Scientist: The starting design is an antibody Fv against a DUF6908 domain-containing protein from Planctomycetota. Its heavy chain (HC) and light chain (LC) are each numbered sequentially.

Target: MNNVKQIIELLGGFERLMHEPIRLTVEGFMPLNIEYIGTGPRGGLLLSIMHHYTQHGDLMRDPDLVVEVIQAEDRWLPVSYQQDSLGIYQEAVSVEGEKLVERSRLVADLLRFMGQWDRNLGEQSFVEAARSLGKSESPD

Starting design: VH: EVQLVESGGGVVQPGRSLRLSCAASGFNFDLEIMHWVRQAPGRGLEWVAVILLFIDYKHYVDSVKGRFTISRDNSKNTLYLQMNSLRAEDTAVYFCASAIFGGSHALHYWGQGTLVTVSS VL: DIQMTQSPSSLSASVGDRVTITCRASQSIRNFLNWYQQKPGKAPNLLIFATSNLASGVPSRFSGSGSGTEFTLTISSLQPEDFAAYYCLQTYSPPKTFGQGTRLEIK

Folding the sequences together gives this model.
């Protein structure tokens, strides 16, 4: 997910992301939220990448893609997909006891989706939104 | 501009099969959520099926489960509905429809429909 | 399955009238309620999504309201082009389900 990675780097990198979520708004699309949500099953950074909307205080995930980032290898691995409008929740990776369980077909499908969504986010100007926001926030 | 064009409708006898096609242009077909909706003559609208390409998720209205199969061919930007064991109550105009990814859940884009008549 | 019940089933009105169409869900669908207009021989057109949001190109005389289980479509001043069938659609849970429709006819 090169465009998502670029959004993170433009806005203070993974170190800042671990303390404060990224929220980007582009007219005509749902807000994009990128949030560190803990350590993944392989010891990597667990991120939520989400389009969402809020109504009467209720968060609607549309979708929420959870990935694990292995920074040393620059590997972005899918963990789960949720879409509240369709009633979908699917775990590509889960932990049963101390064992890592992968659903190989879902992992492969979500890897392809990650590439397509990443490109779509670029085409929808979310990288440019991050660049504009980063300039106004001027890092020390 | 988004365009959806259905084809493959016709007159068939009960128990026979038809395959409907929906040709799509003007959006990223691989990412969109695609649907079939039907309308019996003089009746209201009935949702039939939904498909996601990137996750193995398909869902059907109960009356067509086991008889209809929704599918897509992303290389051709085409949605399909394979209709087997057709019944008289399947007589309807069939529309394909889509929702915008990252936008609303509504069926935003519609084709003009193709008529399926099942009669003996 | 979530059942959607529209009322009235048909309605006669004159140009300039205010019209209200109601849709009830068999269980809460939050705000996942959409309204469509369909003219004879044509595909449905989206009017309102997520209860109250006007679709692009839809005149401001159309409005939607409600939440949970009860929703309304209002046309504030009917125009000749508004005589059509109207459908609500819930998109909260599969299968997506339409109301049975409301036919709006010229008086």

How does it sit?

Colleague: All structures and binding effects here come from computer prediction, with no laboratory measurement behind them. HC Leu31, Phe54, Ile55 and Phe101 lie against a largely hydrophobic target surface that includes helical Phe113 and strand residue Tyr81. HC Leu52 and Tyr57 cover the target's Leu86 and Ile88, while HC His105 hydrogen-bonds to its Tyr53 and Asp62. LC Asn31 and Phe32 meet the target loop running from Tyr53 to Met60.

Scientist: What does HC p.Leu31Phe, in CDR-H1, do?

Colleague: Predicted binding is reduced. HC Leu31 rests on the target's Phe113 and Asn120, but the variant cannot be placed with confidence. The larger ring may not fit this arrangement, though there are no reliable new contacts to check. The starting design stays the incumbent, our best so far.

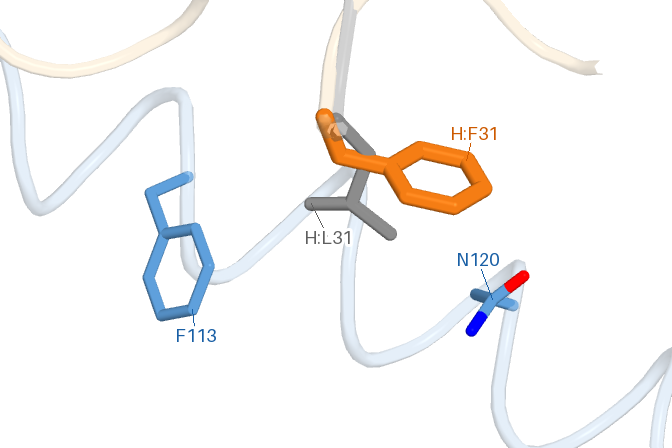
HC p.Leu31Phe is overlaid on the earlier pose near target Phe113 and Asn120, with the old side chain gray, the new one orange and target residues blue. Only one of the repeated predictions is pictured each time, with dashes for its possible hydrogen bonds; only those that persist from model to model count as bonds in the text.

Scientist: And LC p.Arg30Asn, in CDR-L1?

Colleague: It improves predicted binding. The arginine only grazes the target's Asp58 and Met60, whereas asparagine hydrogen-bonds to the backbone of target Thr54. HC Asn28 also gains contact with target Gln116. A short amide probably suits this loop's backbone better than a long, flexible cation. This variant becomes the incumbent.

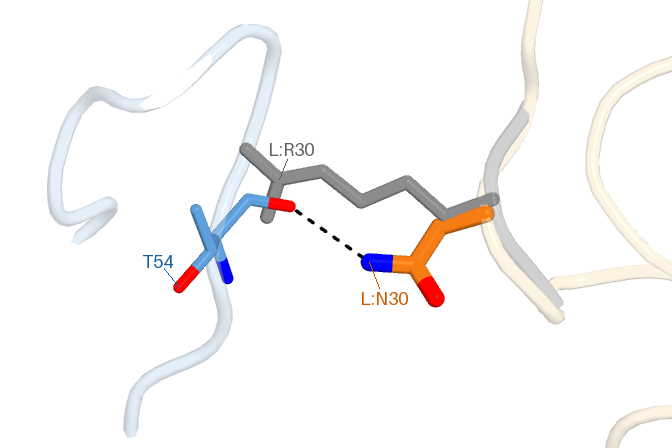
LC p.Arg30Asn appears beside target Thr54, with the old binder overlaid on the new pose.

Scientist: What about HC p.Tyr57Val, in CDR-H2?

Colleague: Predicted binding is reduced. Tyrosine spans the target's Leu86 and Ile88, but the smaller valine reaches only Ile88. In this setting nothing appears to make up for the lost packing, and the incumbent keeps its tyrosine.

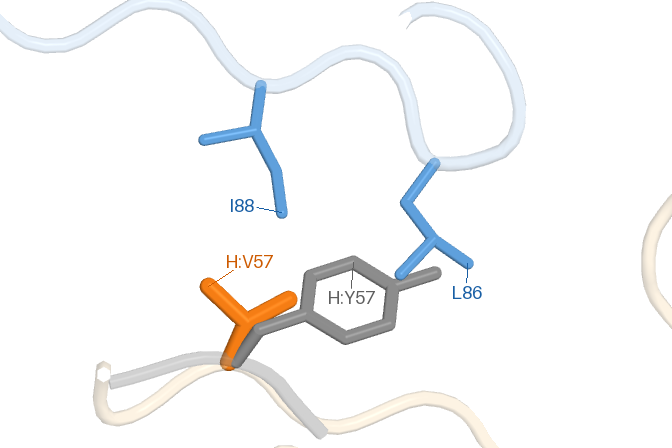
HC p.Tyr57Val is shown with target Leu86 and Ile88.

Scientist: Suppose HC p.Leu31Phe, p.Ile55Leu and p.Gly102Pro come together, one in each heavy-chain CDR.

Colleague: Together they improve predicted binding, and all are carried forward. HC Gly102 had a backbone hydrogen bond with target Met30. Proline instead nestles against the target's Pro63, Phe113 and Trp117, with backbone hydrogen bonds to Asn120 and Gln124. HC Gly103 takes over the Met30 bond, while HC Phe101 exchanges target Trp117 for Gln83.

HC Phe31 keeps target Phe113 and adds Arg112, giving up Gln116, Trp117 and Asn120. HC Leu55 keeps target Tyr81 and trades Leu110 for Ile88. HC Asn28 loses its hold on target Gln116. The CDR-H3 loop seems to reseat, which might explain why Phe31 is now tolerated, but no single edit can take the credit.

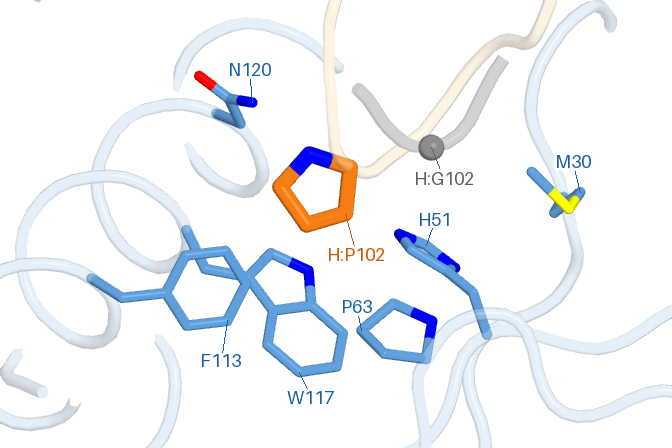
HC p.Gly102Pro is shown among target Met30, Pro63, Phe113, Trp117 and Asn120.

Scientist: How does HC p.Pro102Leu fare?

Colleague: Predicted binding is reduced, so proline stays. Leucine keeps the same target partners, but HC Phe101 loses the target's Pro63 and Gln83, and HC His105 loses target Met30. Proline's ring restricts the backbone, so it may be holding its neighbours in place.

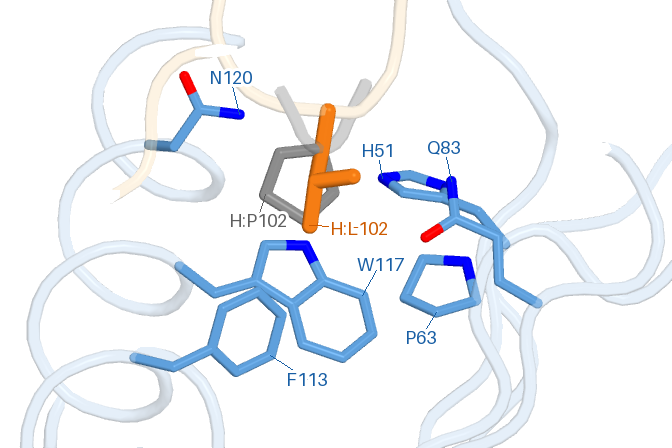
HC p.Pro102Leu is shown with target Pro63, Gln83, Phe113 and Trp117.

Scientist: And next door, HC p.Phe101Leu?

Colleague: This reduces predicted binding and is not kept. Phenylalanine touches the target's Pro63, Gln83 and Phe113, and its backbone bonds to Asn120. Leucine retains only Phe113. HC Pro102 also loses its bond to target Asn120, and HC Asp30 its salt bridge with target Arg112. New hydrogen bonds from HC Asn28 and LC Tyr92 apparently cannot compensate. The site seems to need the ring's breadth.

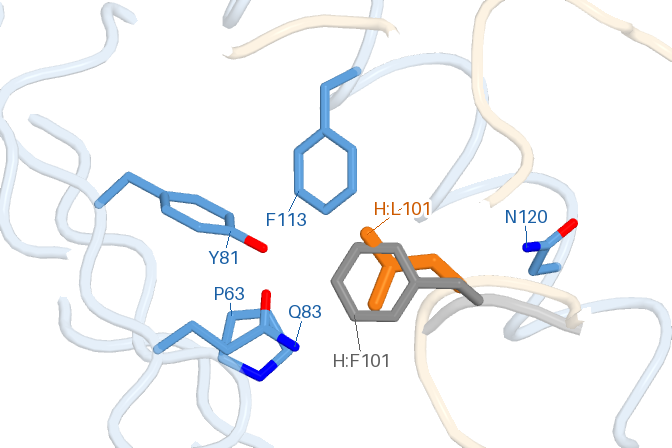
HC p.Phe101Leu is shown near target Pro63, Gln83, Phe113 and Asn120.

Scientist: What of HC p.Phe101Tyr and p.Pro102Tyr, combined with LC p.Phe49Tyr in the framework?

Colleague: Predicted binding is reduced, and the incumbent stands. HC Tyr101 merely rests on target Asn120, leaving the phenylalanine's other partners. HC Tyr102 keeps the target's Pro63, Phe113 and Gln124 but loses Trp117 and the Asn120 bond. LC Tyr49 keeps target Gly28 and loses Phe29. The salt bridge to target Arg112 goes too. Adjacent tyrosines may crowd the hydrophobic site, although the edits cannot be separated here.

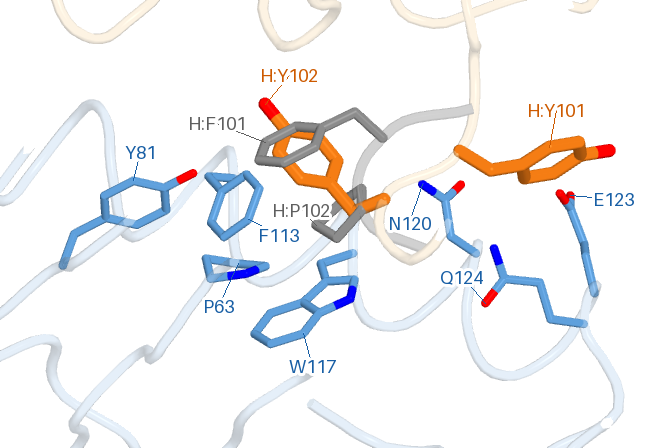
HC p.Phe101Tyr and p.Pro102Tyr are shown with target Pro63, Phe113, Trp117, Asn120 and Gln124.

Scientist: What happens with HC p.Leu55Tyr?

Colleague: Predicted binding is reduced. Leucine lies on the target's Tyr81 and Ile88, while tyrosine keeps Tyr81, leaves Ile88 and reaches Gln90 and Leu106. Those contacts do not clearly explain the result, though a compact aliphatic group may fit better. Leucine remains.

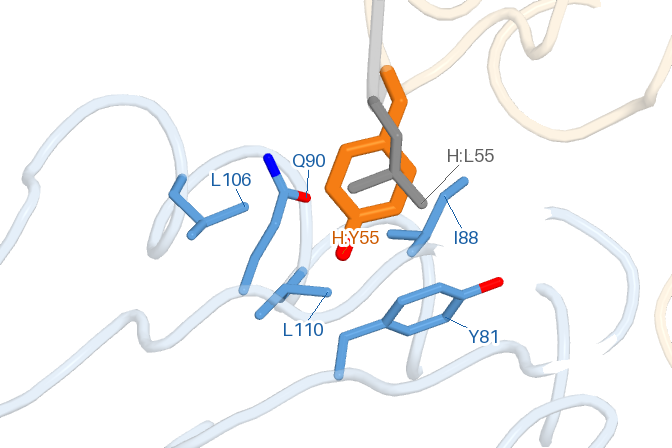
HC p.Leu55Tyr is shown among target Tyr81, Ile88, Gln90 and Leu106.

Scientist: And HC p.Pro102Thr?

Colleague: Predicted binding is greatly reduced, so proline is retained. Threonine still touches the target's Phe113 and Trp117 and bonds to Asn120 and Gln124, but it loses Pro63. HC Phe101 loses target Pro63 as well, along with its Asn120 bond, and HC His105 leaves target Met30. Giving up the ring while bringing a hydroxyl into hydrophobic surroundings is plausibly a double cost.

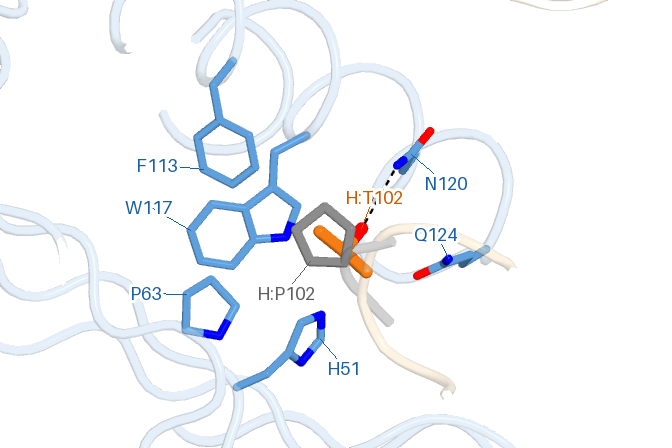
HC p.Pro102Thr is shown with target Pro63, Phe113, Trp117, Asn120 and Gln124.

Scientist: What does HC p.Tyr57Val do on the present incumbent?

Colleague: Here predicted binding is improved, and valine is adopted. It again keeps target Ile88 and gives up Leu86. This time, however, HC His59 hydrogen-bonds to the backbone of target Leu86, and HC Asn28 to target Gln116. With the heavy-chain loops altered, removing the bulky ring may allow a fit that was unavailable earlier. An edit's value can depend on its background.

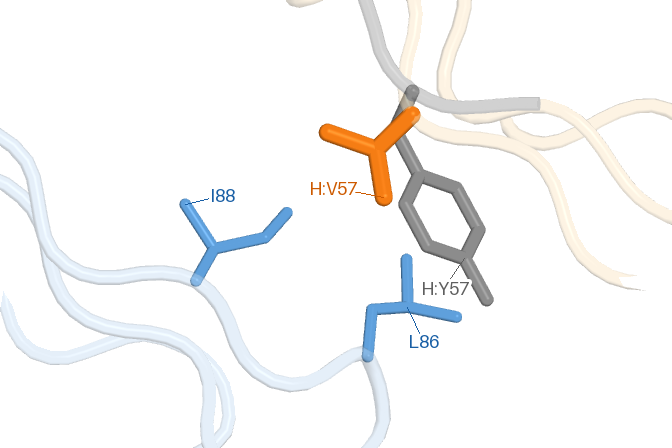
HC p.Tyr57Val is shown in this background beside target Leu86 and Ile88.

Scientist: Take HC p.Phe31Ser and p.Pro102Tyr together with LC p.Ser93Asn, in CDR-L3.

Colleague: They greatly reduce predicted binding, and none is kept. In the incumbent, HC Phe31 covers the target's Arg112, Phe113 and Gln116, HC Pro102 sits against its Pro63, Phe113 and Trp117, and LC Ser93 just brushes its Gln55. No dependable pose emerges for the variant. Disturbing both heavy-chain contacts with target Phe113 is a plausible cause, but the blame cannot be divided.

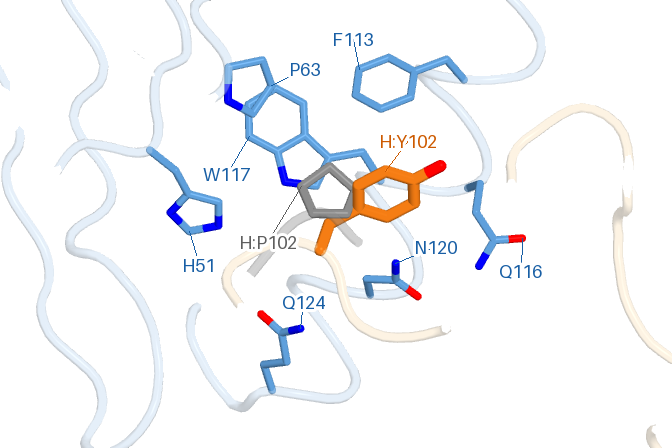
HC p.Pro102Tyr is shown near target Pro63, Phe113, Trp117 and Asn120.

Scientist: How about HC p.Pro102Val?

Colleague: Predicted binding is reduced, leaving the incumbent in place. Valine preserves proline's packing and backbone bonds, yet HC Phe101 loses the target's Pro63, Gln83 and Asn120. As with leucine and threonine, the neighbour suffers, which supports the idea that proline shapes the loop.

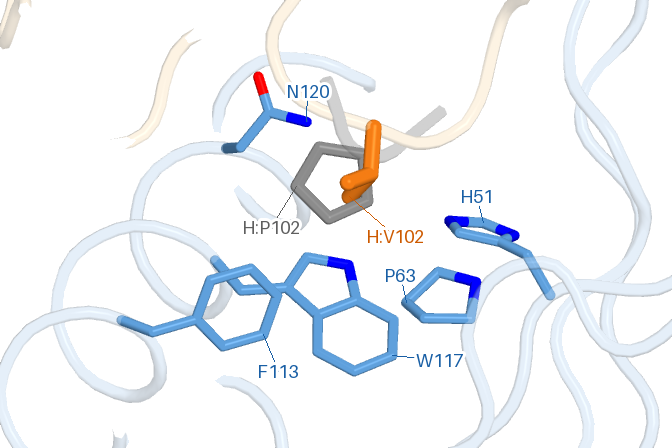
HC p.Pro102Val is shown with target Pro63, Phe113, Trp117 and Asn120.

Scientist: And LC p.Phe49Tyr alone?

Colleague: Predicted binding is essentially unchanged. Phenylalanine touches the target's Gly28 and Phe29, and tyrosine only Gly28, so the Phe29 contact seems dispensable. This also suggests that the heavy-chain edits drove the loss in the earlier tyrosine combination. The incumbent keeps phenylalanine.

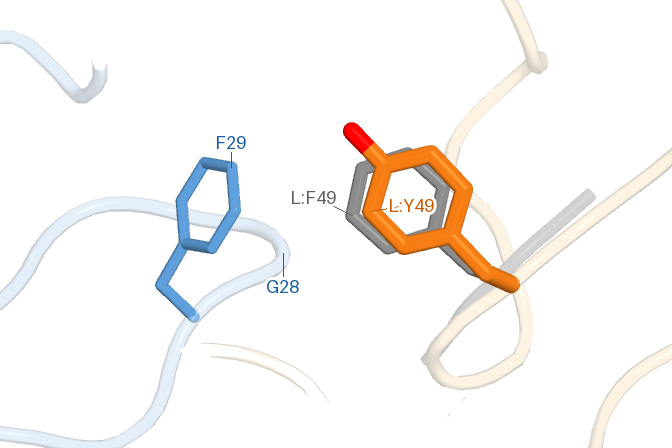
LC p.Phe49Tyr is shown beside target Gly28 and Phe29.

Scientist: What does LC p.Phe32Tyr do in CDR-L1?

Colleague: It improves predicted binding and joins the incumbent. Phenylalanine lies against the target's Met30 and Tyr53. Tyrosine keeps Tyr53, exchanges Met30 for Met60 and Asp62, and hydrogen-bonds to Asp62. A hydroxyl is a good partner for a carboxylate, and that probably outweighs the losses: LC Asn30's bond to target Thr54, LC Tyr92's to target Gln55, and LC Phe49's contact with target Phe29.

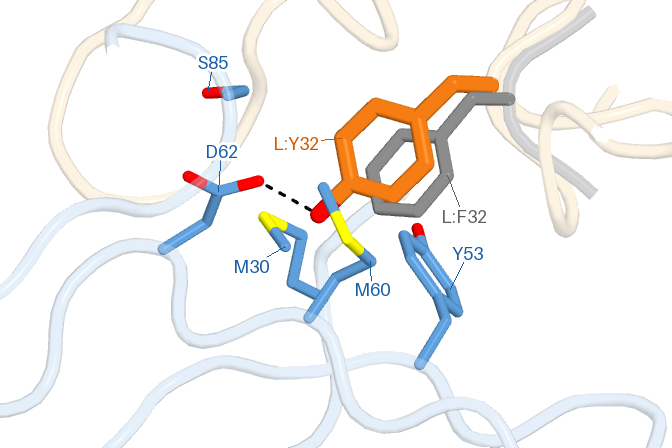
LC p.Phe32Tyr appears among target Met30, Tyr53, Met60 and Asp62, with the old binder overlaid on the new pose.

Scientist: And LC p.Asn30Lys?

Colleague: Predicted binding is greatly reduced, so asparagine stays. In the incumbent it now hydrogen-bonds to the backbone of the target's Tyr53 and Asp58, while lysine only leans on Thr54. As with the original arginine, a long cation seems a poor substitute for an amide that can both donate and accept hydrogen bonds.

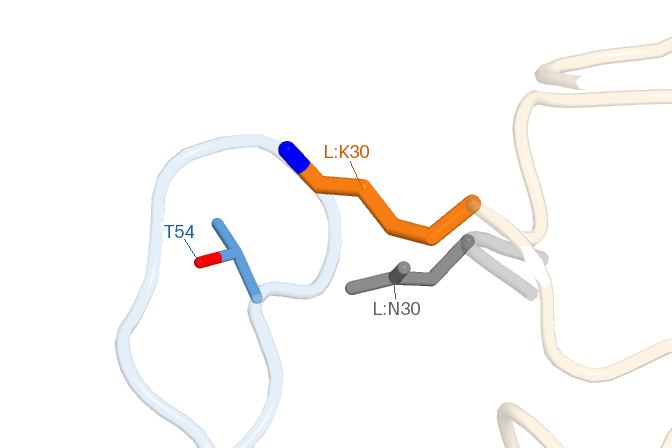
LC p.Asn30Lys appears beside target Thr54, with the old binder overlaid on the new pose.

Scientist: Which design is best overall?

Colleague: The one carrying HC p.Leu31Phe, p.Ile55Leu, p.Tyr57Val and p.Gly102Pro with LC p.Arg30Asn and p.Phe32Tyr. Its predicted binding is greatly improved over the start, and its interface is modelled with confidence.

Final design: VH: EVQLVESGGGVVQPGRSLRLSCAASGFNFDFEIMHWVRQAPGRGLEWVAVILLFLDVKHYVDSVKGRFTISRDNSKNTLYLQMNSLRAEDTAVYFCASAIFPGSHALHYWGQGTLVTVSS VL: DIQMTQSPSSLSASVGDRVTITCRASQSINNYLNWYQQKPGKAPNLLIFATSNLASGVPSRFSGSGSGTEFTLTISSLQPEDFAAYYCLQTYSPPKTFGQGTRLEIK

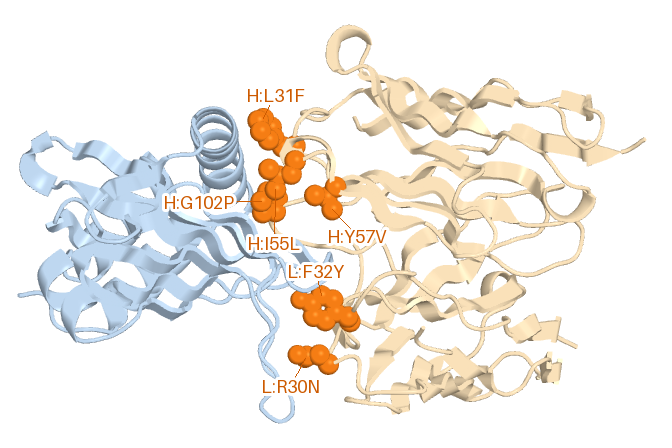
The whole final complex shows the target in pale blue, the binder in pale orange and side chains differing from the start as orange spheres.

Scientist: So what does this target want from a binder?

Colleague: The predictions favor hydrophobic cover around the target's Pro63, Phe113 and Trp117, supplied by HC Phe101 and a rigid Pro102, whose backbones bond to the neighbouring helical amides. HC Phe31 and Phe54 complete the cover of target Phe113. Near the target's Tyr81 and Ile88, they favor compact aliphatic residues at HC 55 and 57, with HC His59 bonding to the target's Leu86 backbone. Both Phe31 and Val57 are favored only alongside the other heavy-chain edits.

On the light chain, they favor a short amide at 30 for the target's Tyr53 to Asp58 loop, and tyrosine at 32 for target Asp62. They argue against long cations at LC 30, tyrosine at HC 55, shrinking HC Phe101, and replacing HC Pro102, especially with polar threonine.